Engineer: What is the target?

Analyst: It is an acyl carrier protein from Alphaproteobacteria, or possibly one domain of it.

Engineer: The target sequence is: MANLEATPATSSPNFPAAELASILREHLIKVVRARFRRKGLPLPTSDDEVVVMVVELDSMTVVELLSNLDDLVPFKVTESVVKAGGYDTISAAVEHVVGRLAAKWAKHHSGVTV

The starting design, a 74-residue minibinder, is: SEEEVEVMLSTLRGVVKNVEDPEERLEVFRFLLRQHPEIMKKAVEKIKNGEAPEELQEFYEENKDYIEEYLENN

Co-folded model of the target and the binder:
């Protein structure tokens, strides 16, 4: 084959921190806005204000959204990246999940490239 | 971009707060620097200038010699 070197670099591009954060943030905002609308509770119109509000996200809410990240990473995104006690804010959830994904990505690219 | 730098700072904060093994924190830091060298160098500059969360400033100070040597060689 003309380019048969089985280099690990032929896989995915660099760690997509911004894309992962954006997708997770977007979905969590939608979930929170829908929840508050159903309860008749107000939320700011600014997404930037919503993401720092204390809204108490349980872990299962975040786990259910992880499948939206599967196409961006070279491994299965499992519930292990989510804190069992949940999060106070969307910002905390995004920070934690993306940080844990960075660690998994680092191991995947450094330890799995056989 | 400045948005990408802010996301990287948030990512780093997530690593520092939630990866308990100090050696693993540094390995992830090195990995991110190799993946996004320009963004990460800007992120480190913000950390050094006090323009980042306290946890990141403490991480930098605890690992200053290592980080600076790695940056010099890369």
């Amino acid at each position: 084959m003309a380019n048969l070197e089985a280099t690990p670099a032929t896989s995915s591009p660099n760690f997509p921190a911004a894309e992962l954060a954006s997708i997770l943030r977007e979905h969590l905002i939608k979930v929170v806005r829908a929840r508050f609308r159903r309860k008749g509770l107000p939320l700011p119109t600014s997404d930037d204000e919503v993401v720092v509000m204390v809204v108490e996200l349980d872990s299962m809410t975040v786990v259910e959204l992880l499948s939206n990240l599967d196409d961006l990473v070279p491994f299965k995104v499992t519930e292990s990246v989510v804190k069992a006690g949940g999060y106070d804010t969307i910002s905390a959830a995004v920070e934690h999940v993306v940080g844990r994904l960075a660690a998994k990505w680092a191991k995947h690219h450094s330890g799995v490239t056989v | 971009s400045e948005e990408e730098v802010e996301v990287m700072l948030s990512t780093l904060r997530g690593v520092v707060k939630n990866v308990e093994d100090p050696e693993e924190r540094l390995e992830v830091f090195r990995f991110l620097l190799r993946q996004h060298p320009e963004i990460m160098k800007k992120a480190v500059e913000k950390i050094k200038n006090g323009e980042a969360p306290e946890e990141l400033q403490e991480f930098y100070e605890e690992n200053k010699d290592y980080i600076e040597e790695y940056l010099e060689n890369n």

Where does it sit?

Analyst: Its first two helices lie against the target's helical stretch from E95 to H109 and a patch around N14 to A18. Every structure and binding outcome here comes from computational prediction, with nothing measured.

Engineer: With the starting design as the baseline, what do the binder mutations N18→T and V28→F do? N18, in the first helix, rests against target H96, and V28, in the second, against A102 and A103.

Analyst: The calculation strongly disfavors them and finds no reliable placement for the binder. A phenyl ring may be too bulky against those alanines, though either mutation could be responsible.

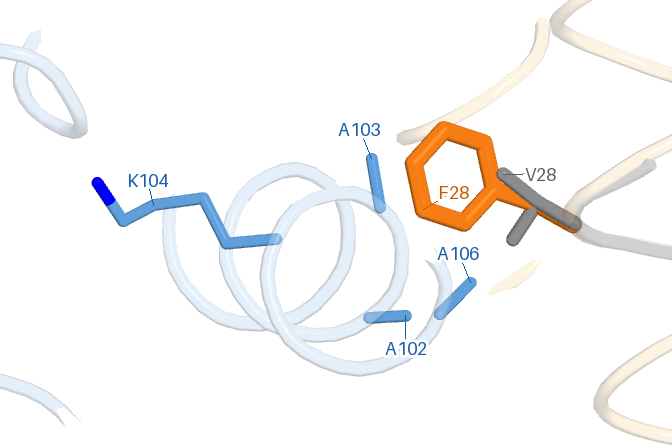
V28→F overlaid on the earlier pose near target A102, A103 and A106, with the old side chain gray, the new one orange and target residues blue. Dashes in these pictures mark polar contacts in a single prediction; the description keeps to bonds found in a majority of the models.

Engineer: What about S10→G with P22→E? S10 in the first helix grazes target E95, and P22 in the second has no lasting target contact.

Analyst: Predicted binding is improved, and this variant becomes the baseline. Neither position gains a contact. Binder F31 picks up target F15 and leaves H109, while binder R13 loses its packing against E95. These shifts offer no clear explanation.

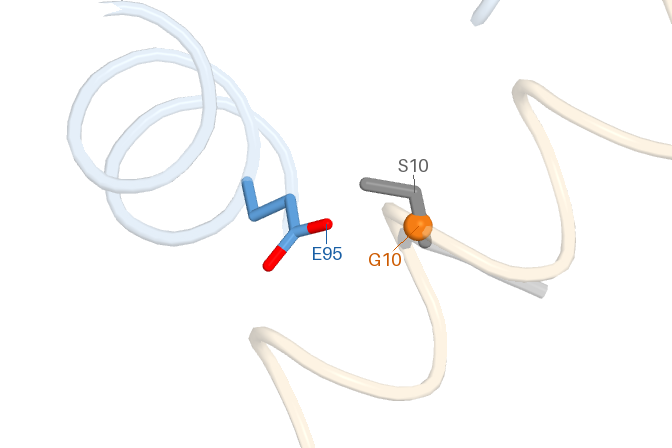
S10→G beside target E95.

Engineer: And T11→D with R13→N? In the first helix, T11 touches target V98 and R13 forms a salt bridge with E95.

Analyst: These are expected to hurt badly, leaving the binder's position uncertain. Putting a charge against nonpolar valine and removing a salt bridge are both plausible costs.

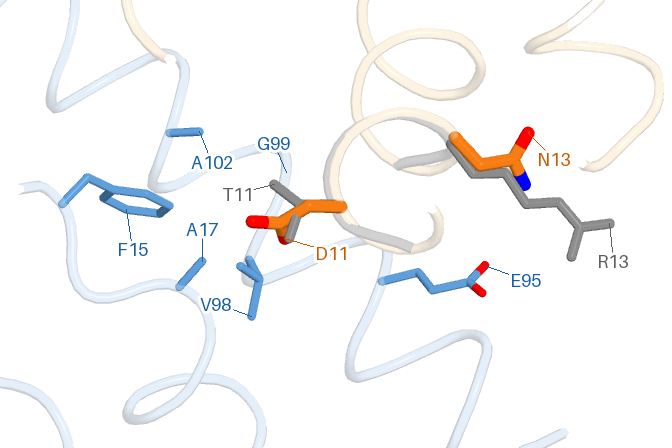
T11→D and R13→N overlaid on the earlier pose near target E95 and V98.

Engineer: Suppose G10→S comes with N18→S. G10 skims target E95, and N18 lies against H96.

Analyst: The calculation favors this variant, making it the baseline, with E22 retained. S10 still only skims E95, S18 meets target R100, and binder R13 packs against E95 again. Serine may fit position 18 more easily, or steady the helix better than glycine at 10.

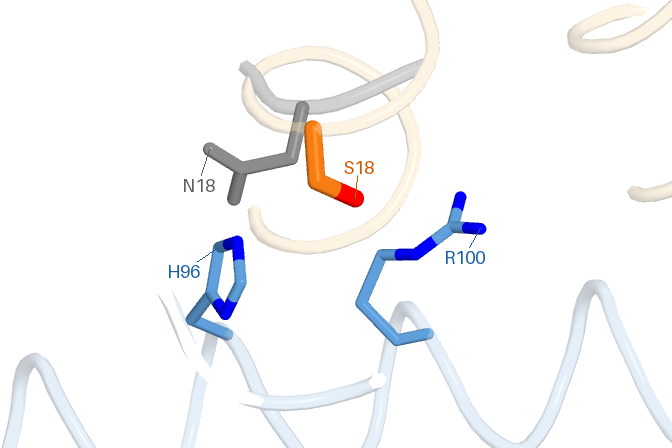
N18→S with target H96 and R100.

Engineer: How do R13→H and V15→F fare? R13 pairs with target E95, and V15, also in the first helix, covers G99.

Analyst: Predicted binding is much weaker. H13 touches and hydrogen-bonds to E95 without a salt bridge, and the new phenylalanine still covers G99. Glycine lets a partner helix come close, so a large ring there may wedge the two apart, although the lost charge could also matter.

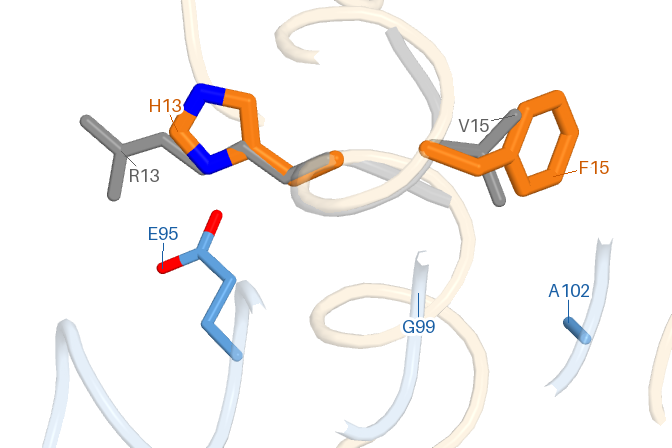
R13→H and V15→F near target E95, G99 and A102.

Engineer: What of R13→Q with L32→P? R13 has its E95 salt bridge, and L32 in the second helix sits against target F15 and A102.

Analyst: They are predicted to impair binding severely, and no dependable pose emerges. Proline lacks the backbone NH that a helix needs, making it a likely culprit, but its effect is not isolated.

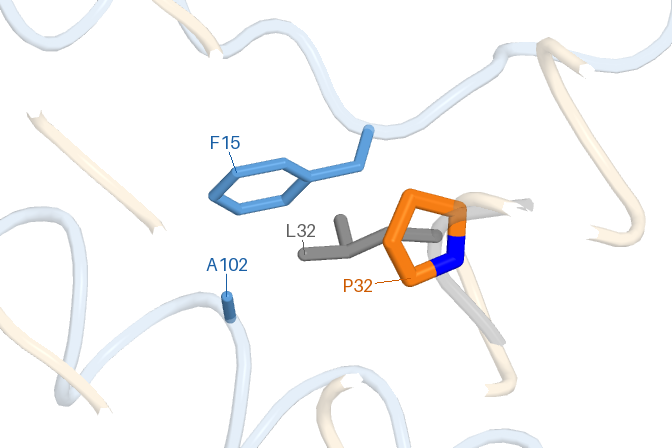
L32→P overlaid on the earlier pose beside target F15 and A102.

Engineer: Consider S18→N with H36→Q. S18 touches target R100. H36, in a binder loop, touches target N14 and hydrogen-bonds to the backbone of F15.

Analyst: Predicted binding is sharply reduced. N18 reaches both H96 and R100, while Q36 keeps N14 but loses the hydrogen bond. Binder T11 also shifts from target V98 to F15. The helices may seat less well, though the two mutations cannot be separated.

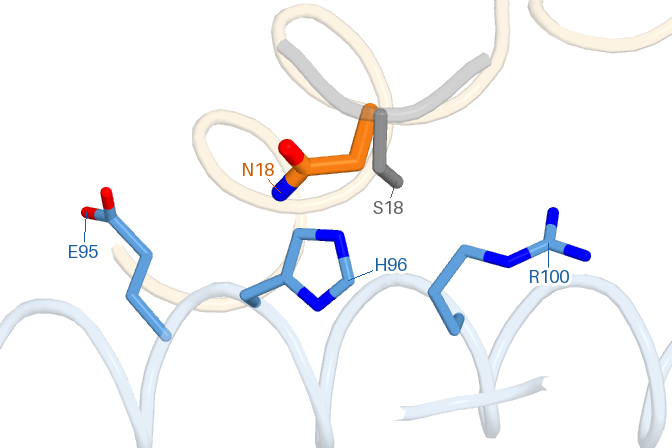
S18→N near target E95, H96 and R100.

Engineer: What does G14→A do alone? This first-helix glycine lightly touches target E95, H96 and G99.

Analyst: It is heavily disfavored by the calculation, which cannot place the binder with confidence. The helices probably approach too closely here to admit even a methyl group.

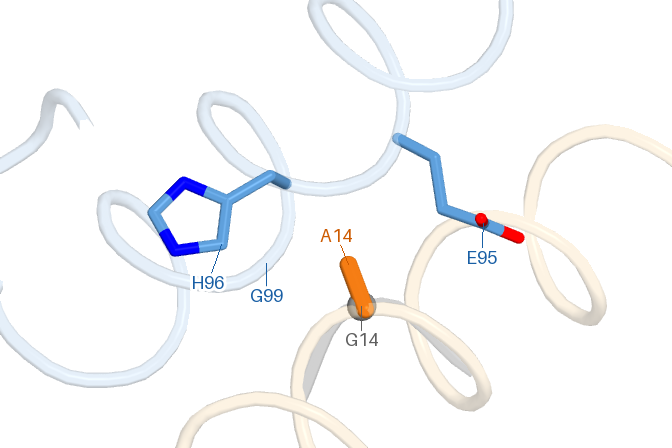
G14→A overlaid on the earlier pose, facing target E95, H96 and G99.

Engineer: And V19→E? V19, in the loop between the first two helices, brushes target R100 and A103.

Analyst: Predicted binding is essentially unchanged, so the baseline stays. E19 forms a salt bridge with R100, but at an exposed edge that may only repay the cost of shedding water.

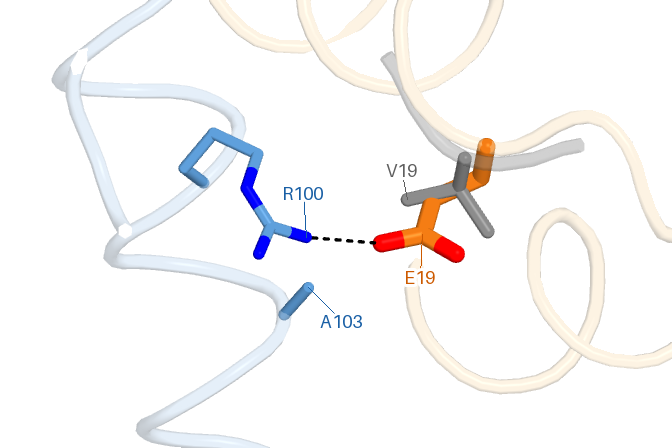
V19→E near target R100 and A103.

Engineer: What about H36→D, at the histidine that contacts target N14 and the F15 backbone?

Analyst: The calculation shows little preference, and H36 stays. D36 only brushes N14 and loses the hydrogen bond. Binder T11 also leaves V98, and binder F31 leaves F15. The histidine's bond therefore seems dispensable.

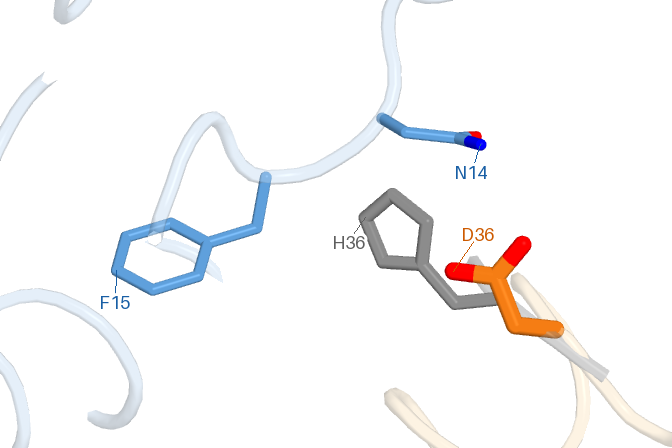
H36→D beside target N14 and F15.

Engineer: How about V7→D with S10→T? V7 in the first helix rests on target A17 and A18, and S10 grazes E95.

Analyst: The pair is expected to hurt considerably. D7 keeps only A18, while T10 presses more fully against E95. A carboxylate probably suits the alanine patch poorly, though threonine may also crowd its neighbor.

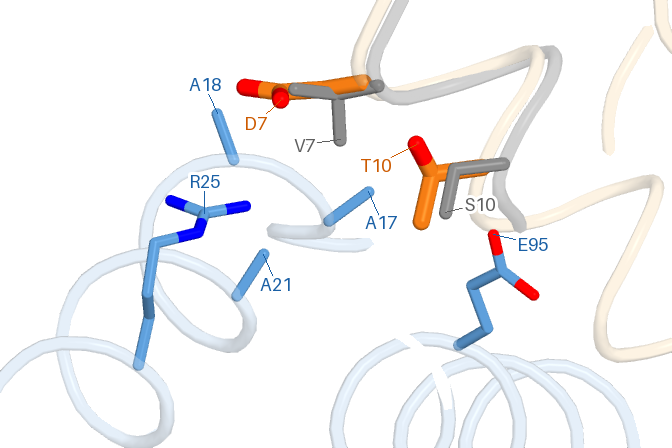
V7→D and S10→T near target A17, A18 and E95.

Engineer: What happens with V19→G, given valine's light contact with target R100 and A103?

Analyst: Predicted binding is weaker. G19 only skims R100. Binder S18 gains a backbone hydrogen bond with R100, and binder E24 moves its salt bridge from K107 to R100. Since glutamate is tolerated at 19, glycine may simply leave the loop too flexible.

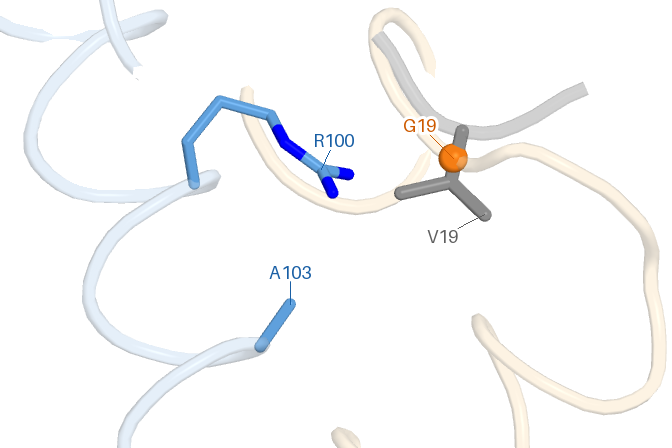
V19→G near target R100 and A103.

Engineer: And R13→E with G14→A? R13 pairs with target E95, and G14 lies near E95, H96 and G99.

Analyst: Together they are predicted to impair binding greatly, with no trustworthy pose. G14→A does that alone, so any added repulsion between E13 and E95 cannot be judged.

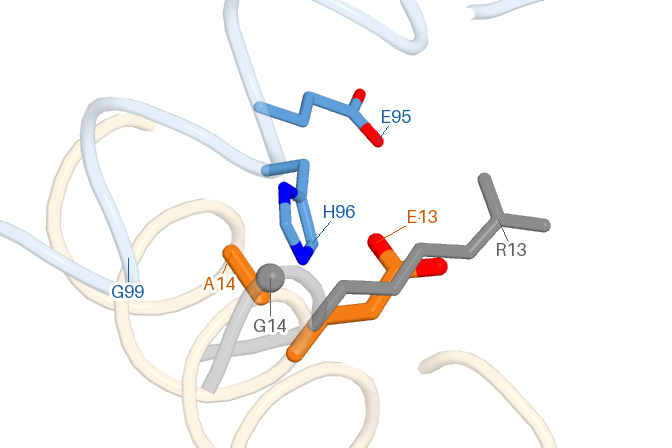
G14→A and R13→E overlaid on the earlier pose near target E95, H96 and G99.

Engineer: Take R13→V with L32→Y. R13 makes the E95 salt bridge, and L32 touches target F15 and A102.

Analyst: Predicted binding is about level, and the baseline stands. V13 hardly reaches E95, but binder K17 now pairs with it. Y32 keeps both of leucine's contacts, adds W105 and hydrogen-bonds to the A102 backbone. These gains may offset the loss of arginine.

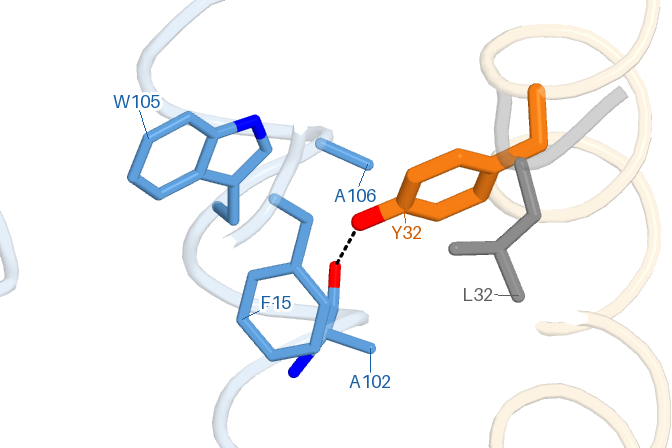
L32→Y among target F15, A102, W105 and A106.

Engineer: What of S18→T with Q35→I? S18 touches target R100. Q35, in the second helix, lies against target N14 and makes hydrogen bonds involving the backbone at N14 and F15.

Analyst: This variant is strongly disfavored by the calculation. T18 touches H96 and R100, and I35 touches N14 and F15 without either hydrogen bond. Losing those polar anchors is a plausible cause, but so is branching at 18.

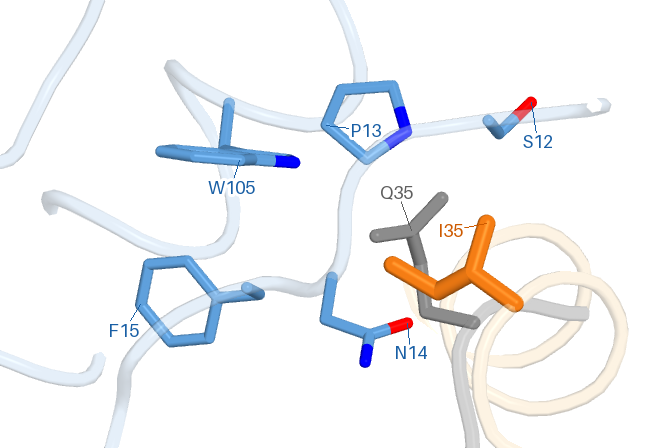
Q35→I near target N14, F15 and W105.

Engineer: And V7→M with S10→Y? V7 covers target A17 and A18, and S10 has marginal contact with E95.

Analyst: Predicted binding drops a long way. M7 keeps both alanines, and Y10 meets V94 and E95, hydrogen-bonding to the E95 backbone. Yet binder T11 moves from V98 to target F15, which binder F31 and L32 both leave. The larger side chains may shift the binder out of position.

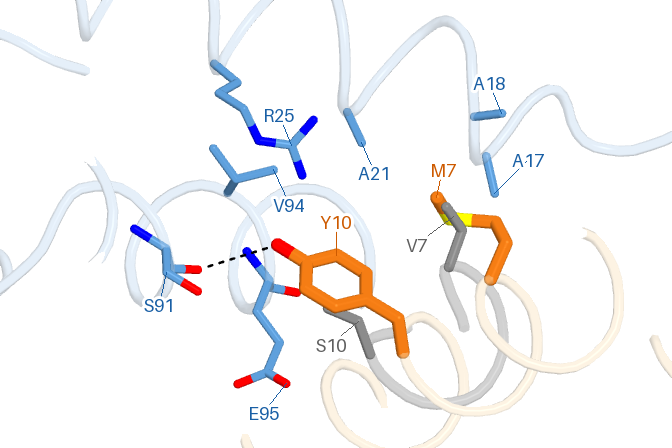
V7→M and S10→Y near target A17, A18, V94 and E95.

Engineer: How does S18→E do with H36→D? S18 meets target R100, and H36 meets N14 and the F15 backbone.

Analyst: The combination is expected to hurt a great deal, and the binder has no well-defined placement. H36→D alone makes little difference, which points to S18→E. Despite the nearby arginine, the spot may be too tight for glutamate.

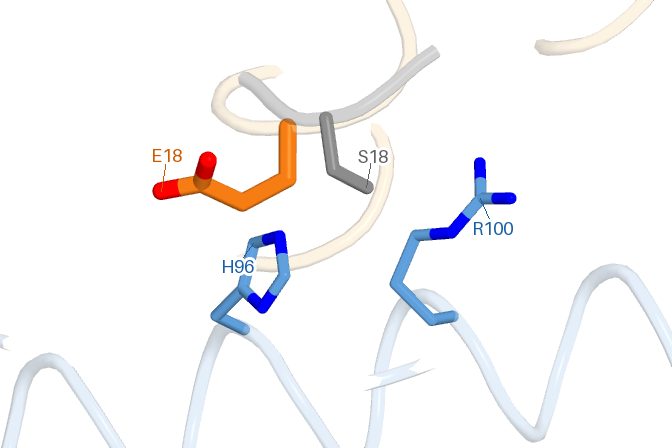
S18→E overlaid on the earlier pose near target H96 and R100.

Engineer: What about F31→V? In the second helix, F31 lies against target F15, W105 and A106.

Analyst: It is predicted to improve binding and becomes the baseline. V31 keeps only A106, but binder V28 now reaches A106 too, and binder Q35 both touches and hydrogen-bonds to W105. Removing the ring probably lets these neighbors settle closer.

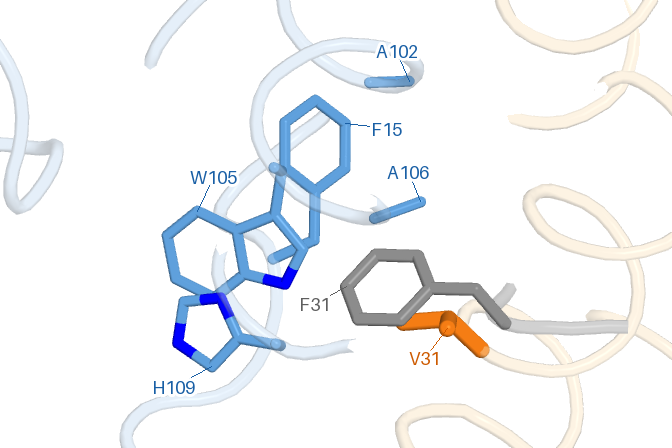
F31→V near target F15, W105 and A106.

Engineer: Which design is best overall, and what does this target want?

Analyst: The F31→V variant is best. It also carries N18→S and P22→E, and its predicted binding is far stronger than the starting design's, with a confidently modelled interface.

Its sequence is: SEEEVEVMLSTLRGVVKSVEDEEERLEVFRVLLRQHPEIMKKAVEKIKNGEAPEELQEFYEENKDYIEEYLENN

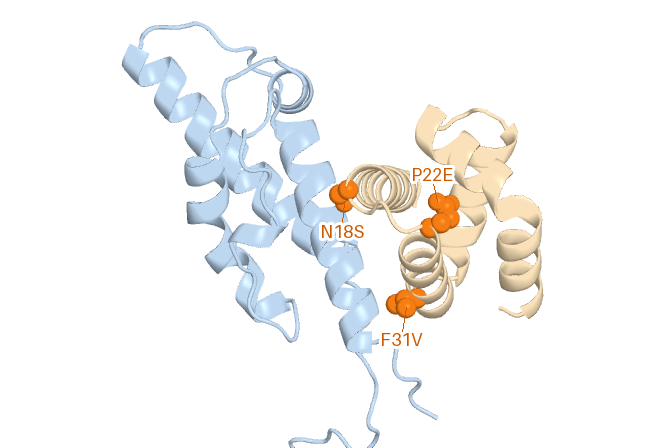
The final complex, with the target pale blue, the binder pale orange and side chains that differ from the start as orange spheres.

The predictions favor a close fit made with modest side chains. The binder's first helix sets V7 against target A17, T11 against V98 and V15 against G99, with glycine at 14 and serine at 18. The second covers target A102, A103 and A106 with V28 and V31, and target F15 with L32, where tyrosine also appears acceptable.

Polar contacts frame this core. Binder Q35 hydrogen-bonds to target N14, F15 and W105, binder R13 and K17 pair with E95, and binder E24 pairs with K107. Positions 19 and 36 each tolerate an acid without predicted gain.

The clearest things to avoid are alanine at 14, glycine at 19 and, probably, glutamate at 18. Paired mutations also suggest caution with acids at 7 and 11, rings at 10, 15 and 28, proline at 32 and a nonpolar residue at 35. Extra contacts alone do not reliably improve predicted binding.